Researcher: The target is an acyltransferase from Sphingomonas, possibly just one domain of it: MMTALIRKLTGRSYTIRSGDIGYLLAKGGWPMARGVIWSVLRARRPNGFLLGPHVSFVMGNRLRAGRGVSIGGYSYVDCSAEHGVVLADRVTIRERAWIQGRSGLNQPADGLWVGTGSYIGPNAVLGIGGPIRIGAGVQIGAGFTVSAESHDADAHGSYVSGHVSRKGVNVGDRCWIGNNVTVLDGAVIGEGCVIGAGSIVTRSVPPFSLAFGAPAKVHRTLPGFHDDKS

The starting minibinder is: MSREEMKAAYRKFVKNTGVTPEEMRGMNAAAKAAGATSQAKGTPPPPANSPERVFIMSQRELFYLSNALVDEPEESLEILKEVLAEMEQ

Predicted starting complex, target first:
């Protein structure tokens, strides 16, 4: 059956309804073909890599994509960071992502890591400076923005010549993050957090917190069990 | 996505996060003040259903829920209240 074949090739499980076959032919075949071509040209196993149309790579040999990774079309994936871009199994990055590695000569960028099964909605902007680490099972809405560096103005008000901090950003496992959330350099979002839409996360958020606003503030500790294992 | 499918997504959201209607009202107000939008509104919905034990809901459910919370905050709150009432059974 088509579901079993897709799981074997991608490591993903899908429920296929009688009306889905035409949809699968239109949407599943071409992304898989692009992923195979992309992988073979780099002497890599395809591993069920799904690639949308018009995805641009910089130094794509530094992309490590696990089984069944999906990258949406019209995305820019700059893997020039020192440790590249590492996407674990079943990671989904939706359309029009802008993943920025090194921004120029002498501008360091550490790397991007996204854990198993995480979903990053469309129009994400991930500016790698310090490390960006996103955990497993993280569910992120549209317009997610991460800036893993910050610029202080110098004595003359110039941000170009001022101090640059690259602490990085960490998002713990199993967070739910709404649309248009921005996370600034140095922030650590603990596991199991819910971050409301439109939030600007400037300071670290403890695990199992409900936080929202600009700047984001912690409003409550959530229950400790957030996993549907029952 | 039908209203019944949206309620299933909200049920998963509530079960896994414990967010209350009052908290959602606060989140919705903050999102509006920040100018949050459904930047994915013109994007084709994800082709896949919710797959694995590491996600709390399907990618399709997440896509529509995330957009609905921004685009239709009052309807979202009403659905959340319905779901909570049903879960108290």
């Amino acid at each position: 059956m088509m579901t079993a074949l897709i799981r074997k090739l991608t490591g993903r499980s899908y429920t296929i309804r009688s009306g889905d076959i035409g949809y699968l032919l239109a949407k599943g075949g071409w992304p898989m073909a692009r992923g195979v071509i992309w992988s073979v040209l780099r002497a890599r196993r395809p591993n069920g890599f799904l690639l949308g149309p018009h995805v641009s790579f910089v130094m794509g040999n530094r992309l490590r994509a696990g089984r069944g990774v999906s990258i949406g079309g019209y995305s820019y994936v700059d893997c020039s960071a020192e440790h590249g871009v590492v996407l674990a199994d079943r990671v989904t990055i939706r359309e029009r992502a802008w993943i920025q590695g090194r921004s120029g000569l002498n501008q360091p960028a550490d790397g991007l890591w996204v854990g198993t099964g995480s979903y990053i909605g469309p129009n994400a902007v991930l500016g790698i400076g310090g490390p960006i680490r996103i955990g497993a099972g993280v569910q992120i809405g549209a317009g997610f923005t991460v800036s893993a560096e910050s610029h202080d103005a110098d004595a003359h008000g110039s941000y170009v010549s001022g101090h640059v901090s690259r602490k990085g950003v960490n998002v713990g496992d199993r967070c739910w993050i709404g649309n248009n959330v921005t996370v600034l350099d140095g922030a650590v979002i603990g596991e199991g957090c819910v971050i409301g839409a439109g939030s600007i996360v400037t300071r670290s958020v403890p695990p199992f917190s409900l936080a929202f606003g600009a700047p984001a503030k912690v409003h409550r500790t959530l229950p400790g069990f957030h996993d549907d294992k029952s | 996505m039908s209203r019944e499918e949206m309620k299933a997504a909200y049920r998963k959201f509530v079960k896994n996060t414990g967010v209350t209607p009052e908290e959602m009202r606060g989140m919705n107000a903050a999102a509006k003040a920040a100018g949050a939008t459904s930047q994915a509104k013109g994007t084709p919905p994800p082709p896949a259903n919710s797959p694995e034990r590491v996600f709390i809901m399907s990618q399709r459910e997440l896509f529509y829920l995330s957009n609905a919370l921004v685009d239709e905050p009052e309807e979202s709150l009403e659905i959340l209240k319905e779901v909570l009432a049903e879960m108290e059974q």

Modeller: All the structures and outcomes here are computed predictions, with no experimental check.

Researcher: Round one changes F13E, in the binder's first helix. What happens?

Modeller: It is predicted to destabilize the complex severely. F13 rests against target W176 and V194, whereas the glutamate variant cannot be placed reliably. Putting a charge against that hydrophobic patch is probably costly. The starting design remains the baseline.

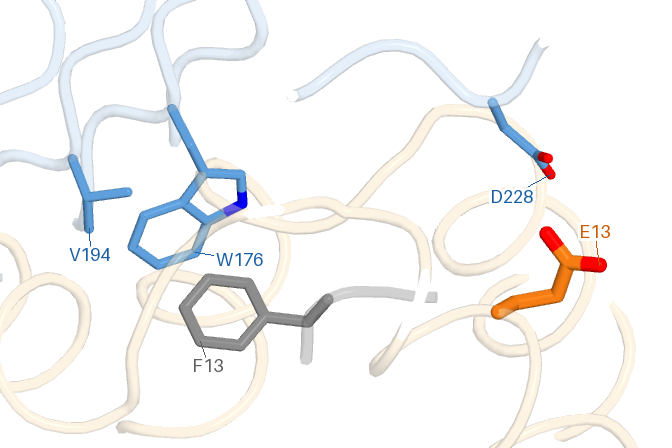
F13E overlaid on the earlier pose near target W176 and V194, with the old side chain gray, the new one orange and target residues blue. Each close-up shows one of several predicted models, with close polar atoms joined by dashes; the text follows the consensus of the predictions, so the two can differ.

Researcher: What about Q59M, in the third helix?

Modeller: Predicted binding is reduced, so glutamine stays. Q59 hydrogen-bonds to target T92 and lies against target Y119. With methionine, the binder's position becomes uncertain. The two side chains are similar in length, which suggests that the polar amide matters.

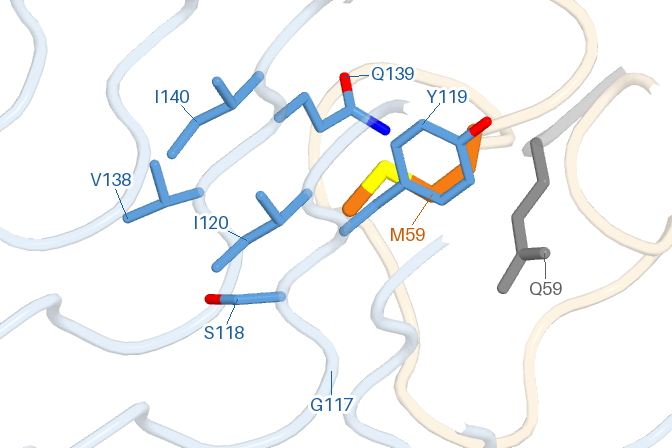
Q59M overlaid on the earlier pose near target G117, Y119 and Q139.

Researcher: And V19E, in the loop after the first helix?

Modeller: It is expected to reduce affinity sharply and is dropped. V19 only grazes target V194, L210 and R220, yet the variant has no dependable binding arrangement. Such light contacts hardly explain the loss, though a carboxylate may sit badly beside the two hydrophobic residues.

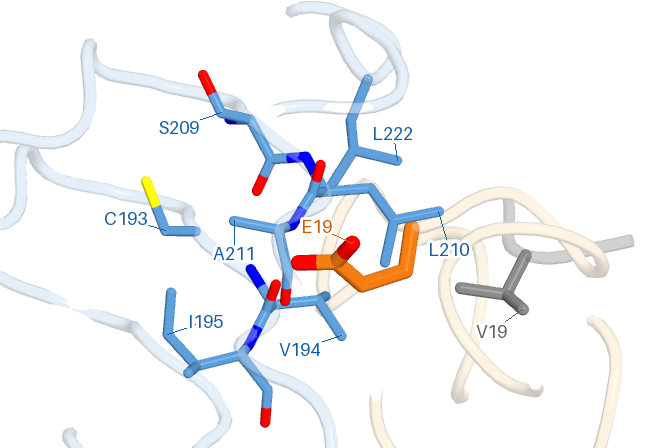
V19E overlaid on the earlier pose near target V194, L210 and L222.

Researcher: How does T37M fare, in the long loop between the second and third helices?

Modeller: Predicted binding is essentially unchanged, and the baseline stands. T37 hydrogen-bonds to target N180 through its backbone. M37 keeps that bond and adds one to target N179. Meanwhile, binder G42 gains a backbone bond to target R96, and binder Q39 loses its own to target N123. Because position 37 binds through the main chain, its side chain may matter little.

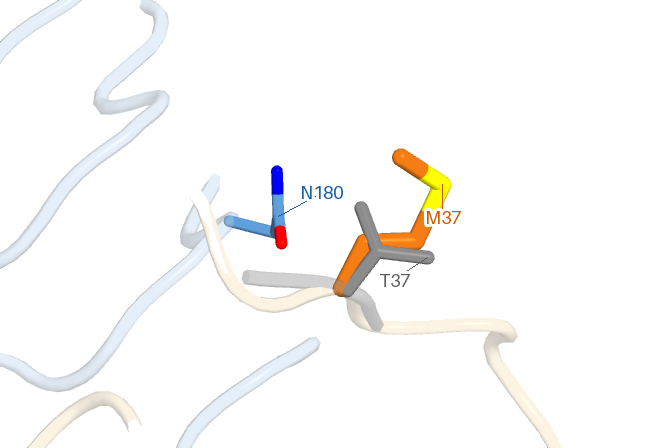
T37M beside target N180.

Researcher: What does N16P do, in the first helix?

Modeller: It underperforms badly in silico and is discarded. N16 has only a glancing contact with target F225, and the proline variant finds no convincing pose. Proline lacks the backbone NH that a helix relies on, so the likely problem is distortion of the helix carrying binder F13.

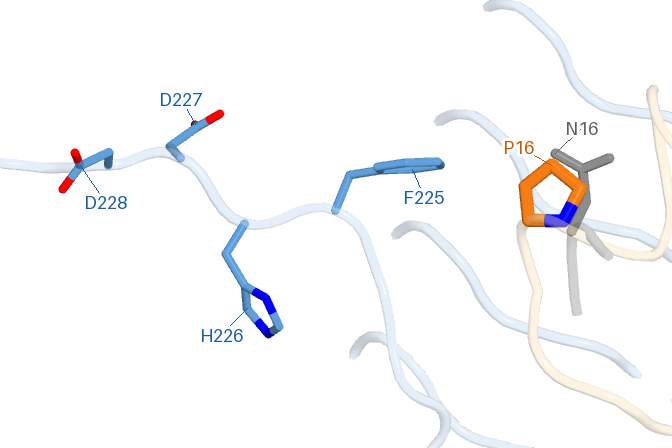
N16P near target F225, H226 and D227.

Researcher: What about F55N, in the long loop?

Modeller: The change is neutral in silico, so F55 stays. The phenylalanine just brushes target Q139. Asparagine sits against that residue and hydrogen-bonds to the backbone of target G117, but the added contacts bring no clear benefit.

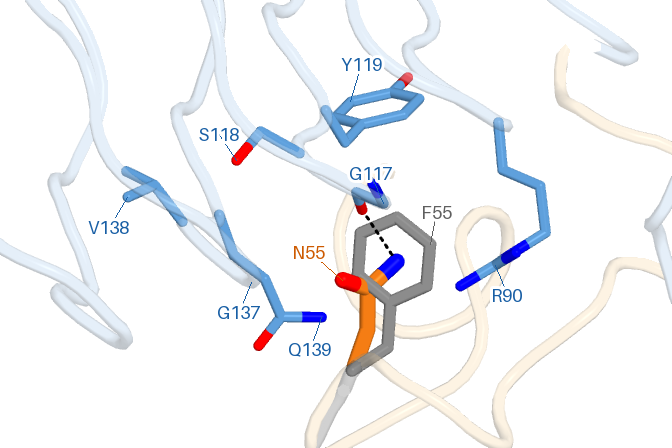
F55N near target G117, Y119 and Q139.

Researcher: This round pairs two changes in that loop, N49D/E52D. What is the result?

Modeller: The pair is predicted to strengthen binding and becomes the baseline. Position 49 trades a hydrogen bond to the backbone of target T15 for a salt bridge with target K27. E52 skims target S13, while D52 has no lasting partner. Elsewhere, binder S38, V54 and F55 pick up contacts with target N179, Y119 and G137, respectively, while binder Q39 and M57 lose backbone bonds. The loop seems to resettle, and this round cannot credit either change alone.

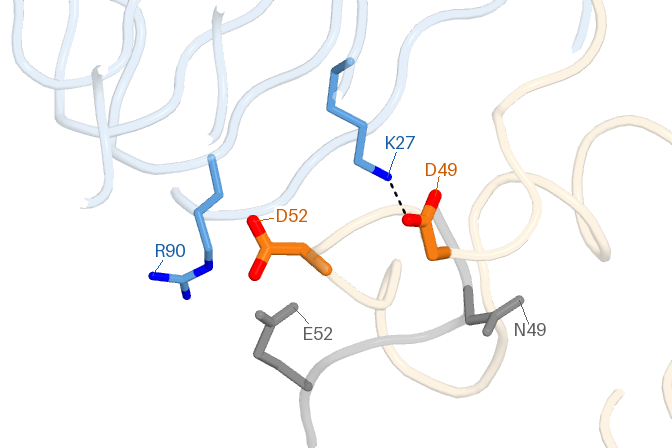
N49D/E52D near target K27 and R90, with the old binder overlaid on the new pose.

Researcher: And Q39P, earlier in the same loop?

Modeller: Predicted binding is improved, and the proline joins the baseline. Q39 hydrogen-bonds to target N123 and the backbone of target G143, whereas P39 nestles against target P122 and A142. Its ring plausibly suits those small nonpolar residues and may stiffen the loop. The gain comes despite the loss of binder S38's backbone bond and binder D49's salt bridge.

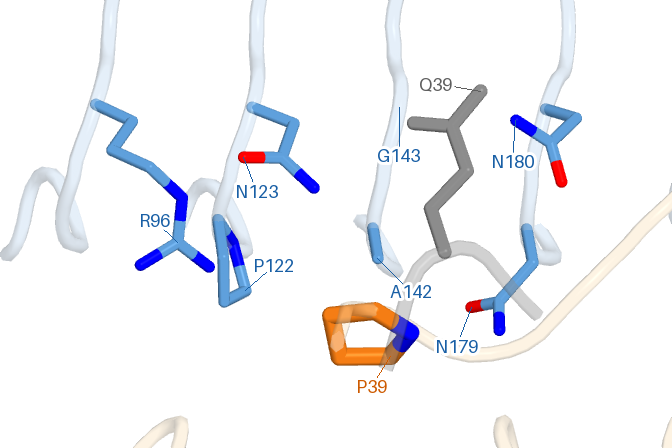
Q39P near target P122, N123, A142 and G143.

Researcher: What happens with F13M/P39D?

Modeller: Together they are predicted to weaken binding greatly, and neither is kept. In the baseline, F13 contacts target W176 and P39 contacts target P122 and A142. The variant has no trustworthy pose. Removing the aromatic ring could hurt, as could placing a charge by nonpolar residues, but the effects cannot be separated.

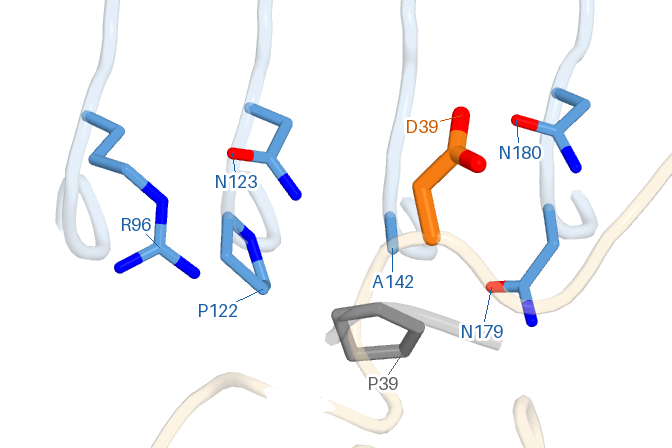
P39D near target P122, A142 and N179.

Researcher: How about P39G on its own?

Modeller: It is expected to reduce affinity, so proline remains. Glycine makes only faint contact with target P122, A142 and N179. With no side chain, it probably leaves that spot underfilled and the loop more flexible.

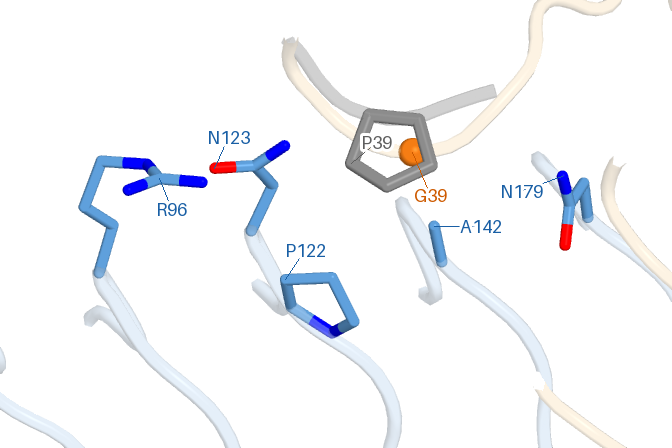
P39G near target P122, A142 and N179.

Researcher: What does the reversion D49N do?

Modeller: Predicted binding stays about level, and D49 is retained. Neither residue holds a steady contact with the target here. That hints that E52D mattered more in the earlier pair, although D49 had already lost its salt bridge when Q39P arrived.

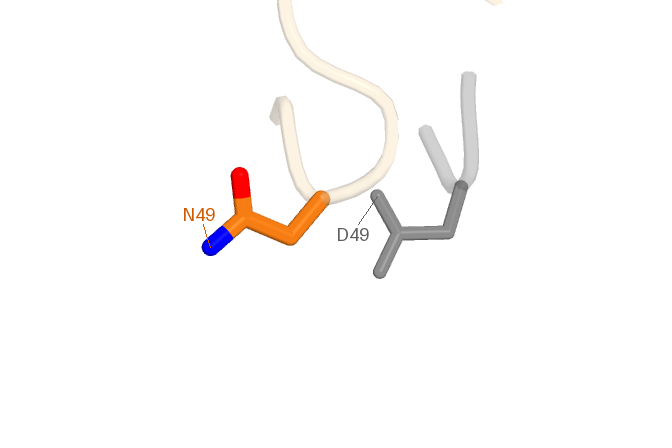
D49N, with the old binder overlaid on the new pose and no target residue close enough to draw.

Researcher: And Q59W, in the third helix?

Modeller: It is predicted to destabilize the complex markedly and is set aside. Tryptophan still lies against target T92 and Y119, but the hydrogen bond to T92 disappears, and binder F55 comes away from target G137. Taken with Q59M, this suggests that nonpolar contact cannot replace glutamine's hydrogen bonding.

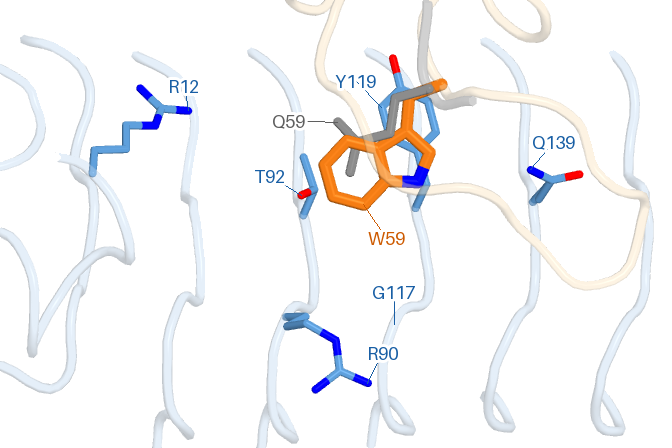
Q59W near target T92, Y119 and Q139.

Researcher: What about I56G, toward the end of the long loop?

Modeller: It outperforms the baseline by a wide margin in silico and replaces it. I56 is only lightly in touch with target Q139 and W176, and G56 has no persistent contact, but the binder shifts. Binder P51 now leans on target R90, binder D52 forms a salt bridge with that arginine, and binder T17 gains a backbone bond to target R220. In exchange, T17 leaves target V194, and binder T43 leaves target R96 and P122. Glycine may allow a loop conformation that the branched isoleucine hinders.

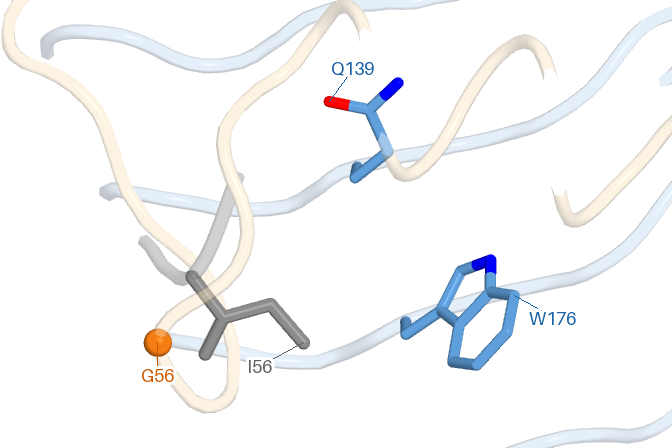
I56G near target Q139 and W176.

Researcher: How does the reversion P39Q fare on this baseline?

Modeller: Predicted binding is much the same, so P39 stays. Glutamine gives up target P122, keeps A142 and hydrogen-bonds to N123. A backbone bond to target N179 is lost at binder T37 and gained at binder S66. Proline's earlier advantage apparently depends on the surrounding loop.

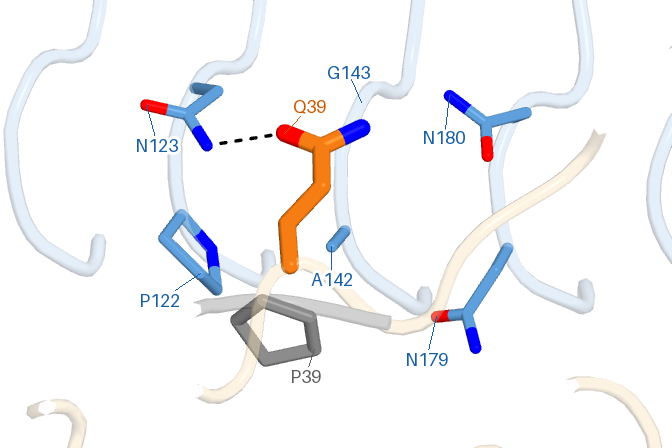
P39Q near target P122, N123 and A142.

Researcher: And L65T, in the third helix?

Modeller: It makes no appreciable difference in silico and is not adopted. Both side chains rest on target W176, and binder F13 regains contact with target V194. A smaller, more polar residue seems to be tolerated here.

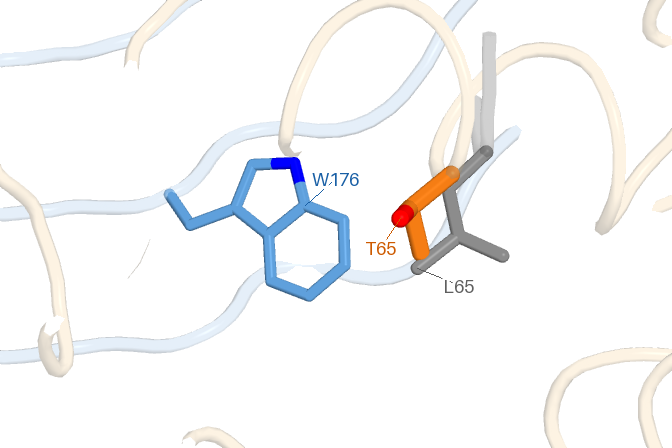
L65T beside target W176.

Researcher: Which design is best overall?

Modeller: The one carrying Q39P/N49D/E52D/I56G, which is predicted to bind far better than the start, with a confidently modelled interface: MSREEMKAAYRKFVKNTGVTPEEMRGMNAAAKAAGATSPAKGTPPPPADSPDRVFGMSQRELFYLSNALVDEPEESLEILKEVLAEMEQ

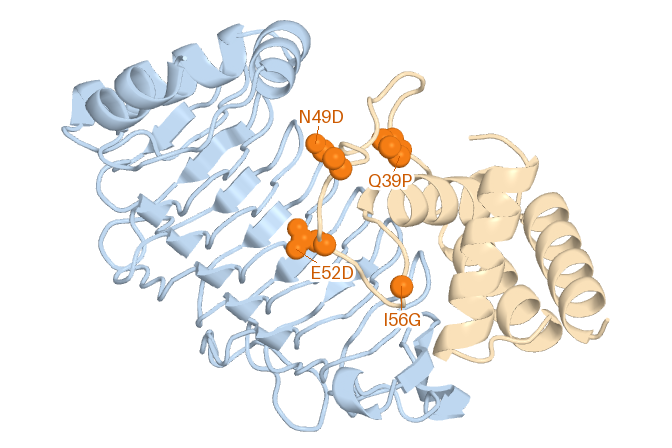
The whole final complex, with the target pale blue, the binder pale orange and side chains that differ from the start as orange spheres.

Researcher: What does this target want from a binder?

Modeller: The predictions favor hydrophobic cover for target W176, supplied by binder F13, F55, M57, L62, L65 and L69. F55 also reaches target V194 and L222 in the final pose, so its earlier tolerance of asparagine may no longer hold. Binder M27 covers target L210 and F212, and small alanines at 31, 34 and 36 fit against target A197 and G198.

Around these patches, the modelled interface pairs acidic binder E23 and D52 with target R220 and R90. Binder T37 and N67 hydrogen-bond to target N179, and glutamine is favored at 59, where it now bonds to target G117 and Q139. In the long loop, the predictions favor glycine at 56 and proline or glutamine at 39, while position 49 accepts aspartate or asparagine.

They argue against glutamate at binder positions 13 and 19, proline at 16, glycine at 39, and methionine or tryptophan at 59.